Nanobody mutations against a CSD domain-containing protein

Target, a CSD domain-containing protein: MVKGTVKWFNATKGYGFLSTEDGQDVFVHFSALEDNGEFRTLDEGQAVEFEIVEGEKGPQASNVVKL

Starting nanobody, numbered sequentially along the chain: QVQLVESGGGLVQAGGSLRLSCAASGRIPNIVRMGWFRQAPGKEREIVGAILVPINFPYYADSVRGRVTISRDYAQNTVYLQMNSLKPEDTAVYYCAALVILDDSDGKQKPKREYWGQGTQVTVSS

In silico complex, binder last:
Amino acid sequence: MVKGTVKWFNATKGYGFLSTEDGQDVFVHFSALEDNGEFRTLDEGQAVEFEIVEGEKGPQASNVVKL
Amino acid sequence: QVQLVESGGGLVQAGGSLRLSCAASGRIPNIVRMGWFRQAPGKEREIVGAILVPINFPYYADSVRGRVTISRDYAQNTVYLQMNSLKPEDTAVYYCAALVILDDSDGKQKPKREYWGQGTQVTVSS
């Protein structure tokens, strides 16, 4: 698990990017958010923890949890 | 104030089917999500499935994938949850919800507003 923040997230389209503490931008699809009983969306600046996995189009977030 | 009202809950035997309906009491502009959540006794509320409204894209929880379908009737301002092959584990209070993006003038991520129904009980007997 790495820590980061939400760089931006388009709630209409369901995707965005996270930034790690080291400045790496990581793609996030809404399906990577863990179920917390709410709609799967993120807000810019939200603190998060997540895993980085290699996808066919580069690194992407997995198991995203809002802090 | 606009409210969401669920209907169609009840008692059904395992293996059966049930269709839930959710209607708004008025017009809700700028809906970006509509969907269904459920809460079983002693458990936290979980998503069942939802639609990304502008692109008409449904998504479902793994626990119900293949057994449920979410659909909308734009003319009646209604969303449906069709549930098939029901299991006792599907017993819960089911909530309809909508997510609205409110316009604001600062140009940042727009404020969000959620509308929730009061819930309808679904009980699946073995």

All structures, and all judgments of stronger, weaker or unchanged binding, were computed rather than measured.

Trial 1. Modeling suggested that, with Y59->I in CDR2, the binder retained about the affinity of the starting design, which remained the reference (the best design so far). Isoleucine lay against target F30 as tyrosine had, so that contact apparently did not require an aromatic ring.

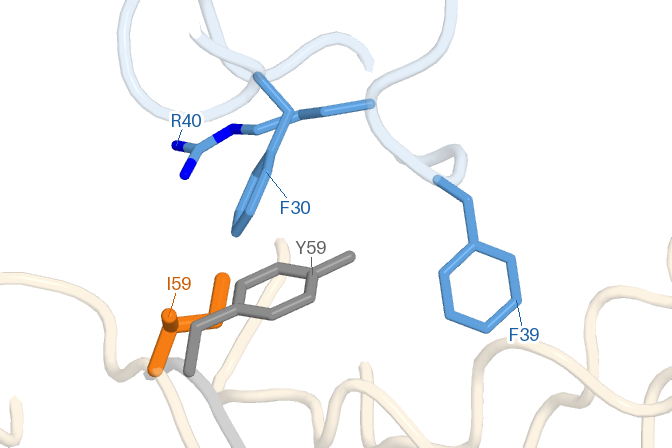
Y59->I near target F30, F39 and R40, with the old side chain gray, the new one orange and target residues blue. Each close-up shows one of several predicted models, with close polar atoms joined by dashes; the description keeps to bonds found in a majority of the models.

Trial 2. Against the reference, L52->Q in CDR2 was predicted to leave binding essentially unchanged, and it was not kept. Leucine had packed against target K13 and F30, whereas glutamine hydrogen-bonded to the backbone of target T12 and K13. The polar contacts may have roughly repaid the lost packing.

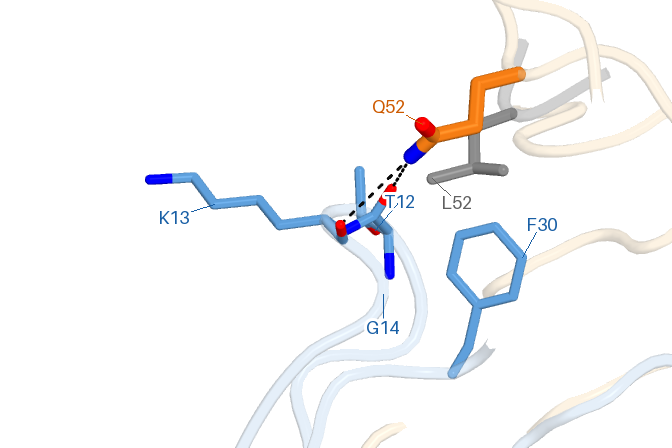
L52->Q beside target T12, K13, G14 and F30.

Trial 3. Engineered into the reference, M34->Y + G35->I in CDR1 greatly loosened predicted binding. Both original residues had only grazed target F39, and the variant could not be placed reliably on the target. Larger side chains may have crowded the interface or disturbed the nanobody's fold, but neither mutation was tested alone.

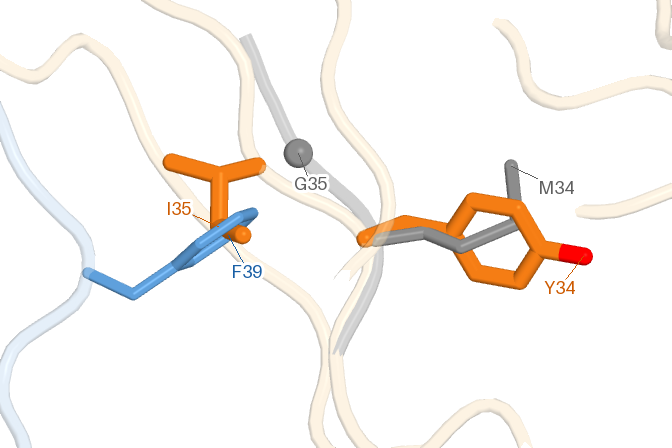
M34->Y + G35->I laid onto the earlier design's pose, with target F39.

Trial 4. Next to the reference, the L52->F variant bound the target far better in the model, and it became the new reference. Where leucine had met target K13 and F30, phenylalanine covered T12, G14 and F30. A flat ring plausibly suited this patch, since glycine leaves the backbone exposed and F30 offers an aromatic partner. Elsewhere, binder R33 gained a hydrogen bond to the backbone of target R40, and binder K112 settled against target T41.

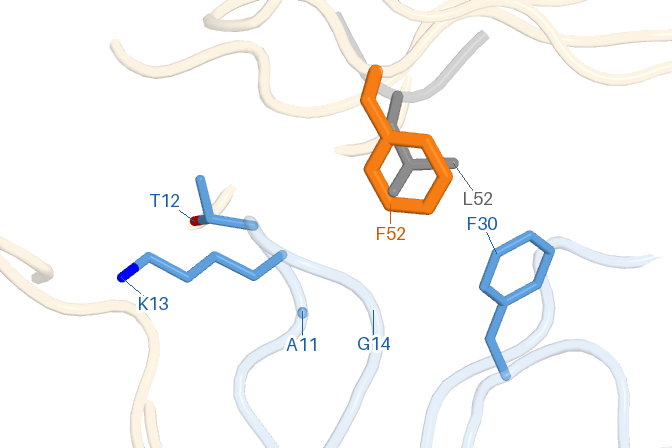
L52->F with target A11 through G14 and F30.

Trial 5. With V32->I in CDR1, binding was expected to stay about level with the reference, which was left unchanged. Valine had rested on target T12, and the longer isoleucine also reached target A11. That small addition brought no evident benefit on its own.

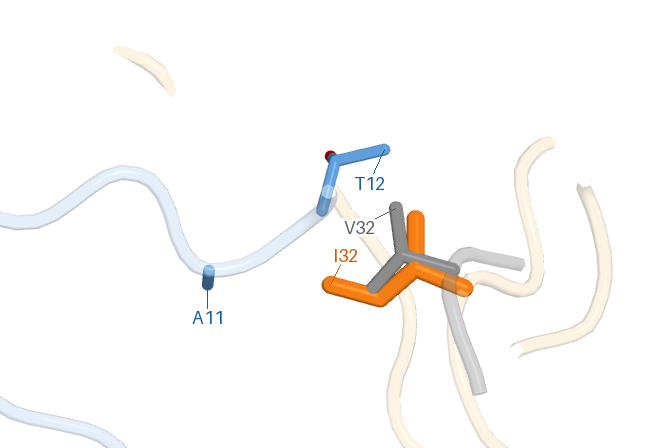
V32->I next to target A11 and T12.

Trial 6. The complex formed with the binder bearing F52->Y was predicted to be far looser than with the reference. Phenylalanine had fitted against target T12, G14 and F30, but the tyrosine variant had no trustworthy binding geometry. The only chemical difference was a hydroxyl, which perhaps lacked room or a hydrogen-bond partner there.

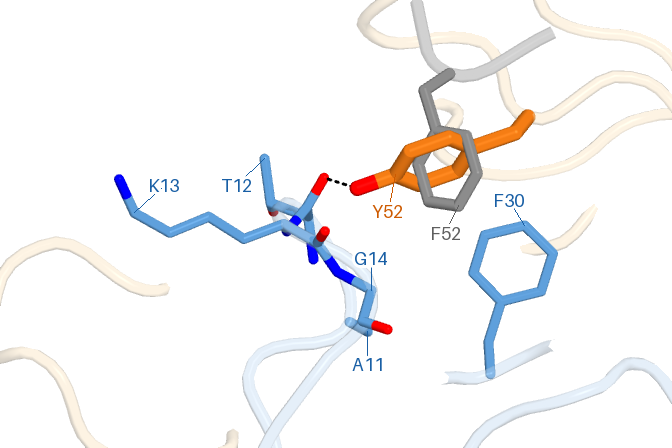
F52->Y alongside target A11 through G14 and F30.

Trial 7. Modeling suggested that, upon G35->E + I101->D, the binder lost much of its affinity. G35 in CDR1 had been in marginal contact with target F39, as had I101 in CDR3 with target A11, and the variant's placement was uncertain. Carboxylates are costly to bury beside such nonpolar groups, although the loss could not be assigned to either mutation.

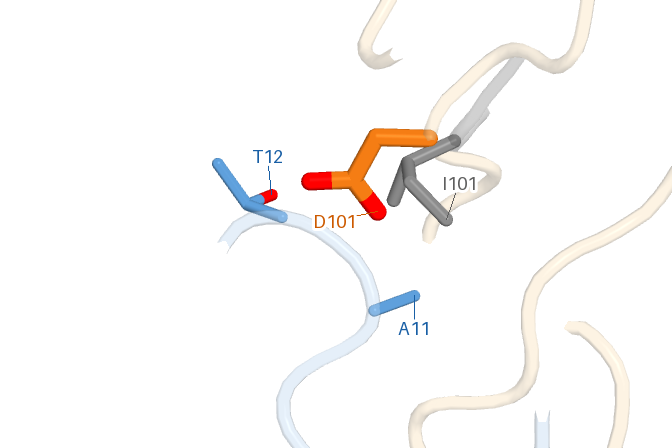
I101->D laid onto the earlier design's pose, near target A11 and T12.

Trial 8. Against the reference, L99->Y in CDR3 was predicted to make a far poorer binder. Tyrosine kept leucine's contact with target F39 and extended to target T41, while binder K112 lost its packing against T41 and binder E114 lost contact with target E38 and F39. The larger ring may have displaced its neighbors in reaching further across the target.

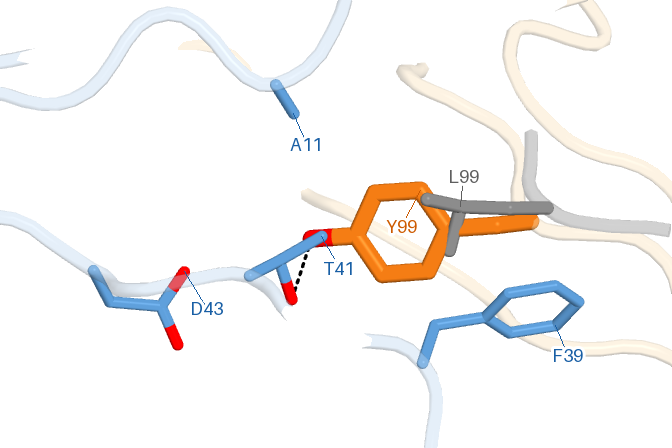
L99->Y among target A11, F39, T41 and D43.

Trial 9. Built into the reference, A50->F + K108->F loosened modeled binding. In CDR2, phenylalanine added target F30 to alanine's contact with F39, and binder I47 and Y59 picked up target R40. In CDR3, K108 had brushed target F9, whereas its replacement found no lasting partner. The mostly added contacts did not explain the decline.

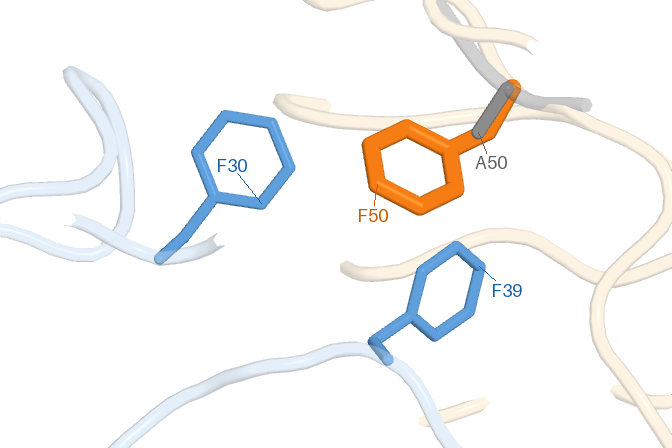
A50->F with target F30 and F39.

Trial 10. Next to the reference, the E114->A variant was computed to bind about equally well, and it was not carried forward. This CDR3 glutamate had leaned on target F39 while sitting near the like-charged target E38. Alanine removed both interactions, so relief from repulsion may have offset lost packing, or neither mattered much.

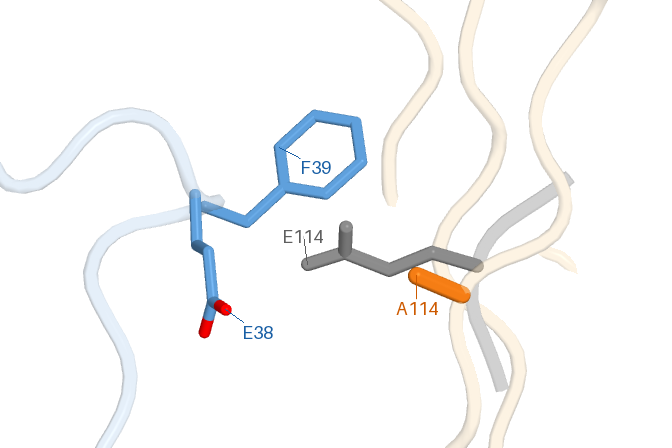
E114->A near target E38 and F39.

Trial 11. Once D106->S was introduced into CDR3, binding was expected to remain roughly level, and the reference stood. Neither aspartate nor serine engaged the target consistently, as would fit a position outside the interface.

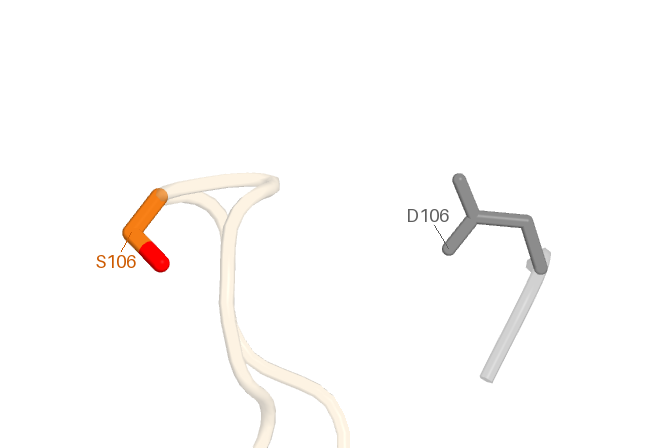
D106->S with the old binder laid onto the new pose and no target residue close enough to draw.

Trial 12. The complex with the binder bearing F52->A was modeled as far looser than with the reference. The ring's packing against target T12, G14 and F30 shrank to a glancing contact with T12. A methyl group probably left this patch uncovered, and new packing between binder I101 and target A11 did not make up for it.

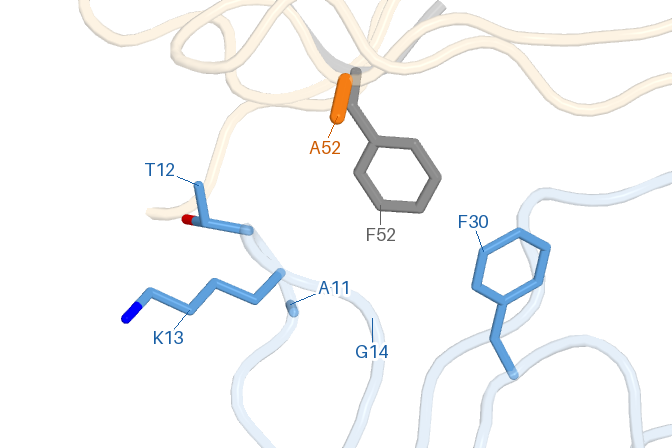
F52->A facing target A11 through G14 and F30.

Trial 13. Modeling suggested that, upon L99->I + I101->L in CDR3, affinity fell sharply. Position 99 still met target F39, and position 101 merely skimmed target A11 and now T12. Binder E114 lost its target contacts, but their removal had been tolerated in trial 10. The contacts therefore left the size of this loss unexplained, though altered side-chain branching may have mattered.

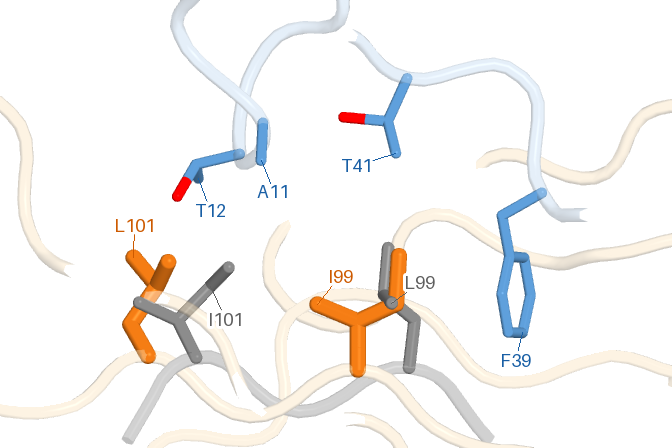
L99->I + I101->L with target A11, T12, F39 and T41.

Trial 14. Against the reference, F52->R was predicted to leave the nanobody a much weaker binder. Arginine lay along target K13 and gave up the packing against T12, G14 and F30, while binder R33 traded its hydrogen bond to the backbone of target R40 for one to T12. A flexible cation beside a lysine was probably a poor substitute for the nonpolar ring.

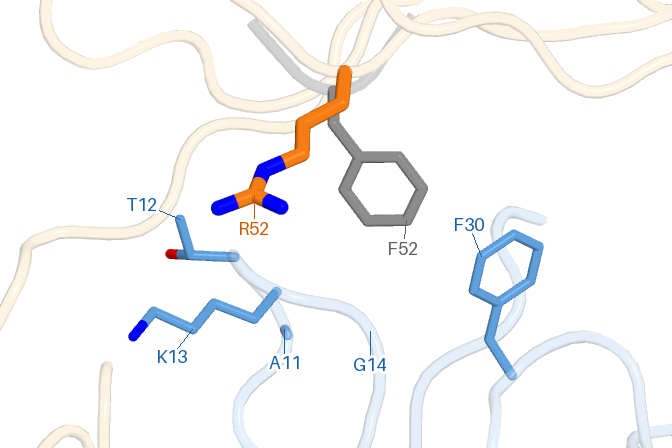
F52->R beside target A11 through G14 and F30.

Trial 15. Engineered into the reference, V32->I + R33->Q in CDR1 tightened predicted binding, and both joined L52->F in the new reference. I32 again spanned target A11 and T12. Glutamine kept arginine's packing against target F39 and its hydrogen bond to the R40 backbone, but dropped the bond to A11. In the binder framework, F37 and R45 released target G37, while I47 formed a backbone-to-backbone hydrogen bond with it and packed against both it and target E38. Since V32->I alone had been neutral, the gain presumably came from R33->Q or from the pairing, perhaps by letting the target loop seat differently.

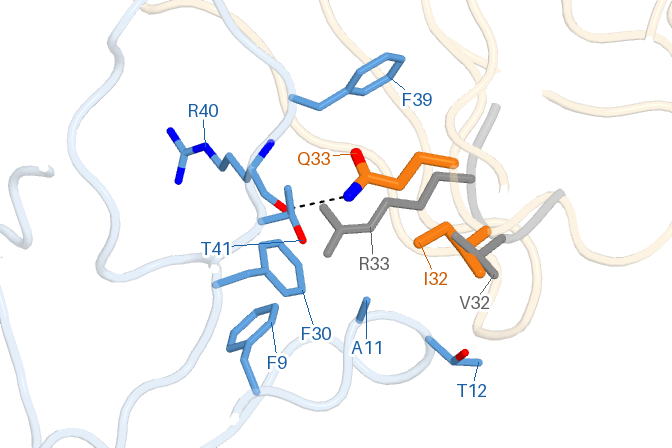
V32->I + R33->Q among target residues including A11, T12, F39 and R40.

Trial 16. Next to that reference, the P54->A variant was predicted to bind better, and it became the reference in turn. In CDR2, proline had pressed against target T12, which alanine scarcely reached, and binder F52 gained contact with target K13. Removing the rigid proline may have let the loop adjust around the phenylalanine.

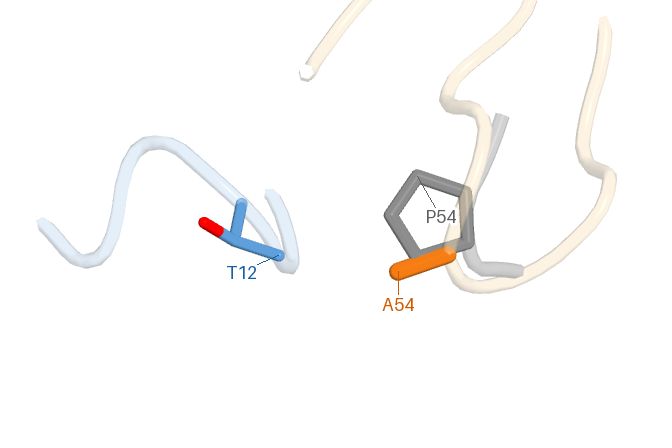
P54->A next to target T12.

Trial 17. With Q33->K + I55->T, binding was expected to decrease greatly relative to the reference. Lysine preserved glutamine's contacts with target F39 and the R40 backbone, but threonine in CDR2 lost isoleucine's packing against target K13. Binder I32 left target T12, and target G37 shifted from binder I47 back to F37 and R45. Lost nonpolar contact at 55, restored positive charge at 33, or both could have been responsible.

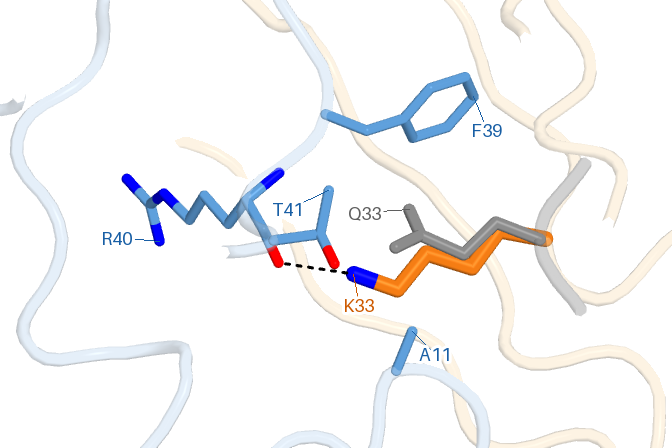
Q33->K with target A11, F39, R40 and T41.

The best design overall was the reference from trial 16, carrying V32->I + R33->Q + L52->F + P54->A. It was predicted to bind far better than the starting nanobody, and its interface was modeled with confidence.

Final sequence: QVQLVESGGGLVQAGGSLRLSCAASGRIPNIIQMGWFRQAPGKEREIVGAIFVAINFPYYADSVRGRVTISRDYAQNTVYLQMNSLKPEDTAVYYCAALVILDDSDGKQKPKREYWGQGTQVTVSS

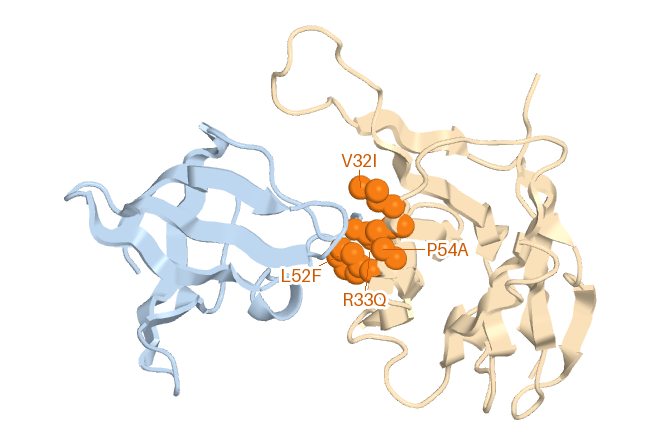
The whole final complex, with the target pale blue, the binder pale orange and side chains that differ from the start as orange spheres.

The predictions favored a binder that covered two target phenylalanines, F30 and F39. At the patch formed by target F30, G14 and the adjoining loop, the clearest preference was for phenylalanine at binder position 52. Leucine and glutamine were much less effective, and tyrosine, alanine and arginine each brought a large predicted loss. Binder F57 and Y59 also met target F30, with isoleucine tolerated at 59 in the starting design. Nearby, binder I55 lay against target K13, and alanine was preferred to proline at 54.

Target F39 was surrounded by binder Q33, F37, I47, A50, A97 and L99, a mostly nonpolar set. Here the predictions favored leucine at 99 and, together with I32, a neutral glutamine at 33 that could hydrogen-bond to the target R40 backbone. Polar contacts bordered this core, including the backbone bond from binder I47 to target G37 and a salt bridge from binder K112 to target D43, though neither binder position was varied. Removing the negative charge at binder 106 or 114 made little difference.

Besides replacing F52, the predictions argued against tyrosine at binder position 99. They also disfavored the pairs that replaced G35, enlarged A50, swapped the branching at 99 and 101, or combined K33 with T55, although the individual contributions within those pairs remained unresolved.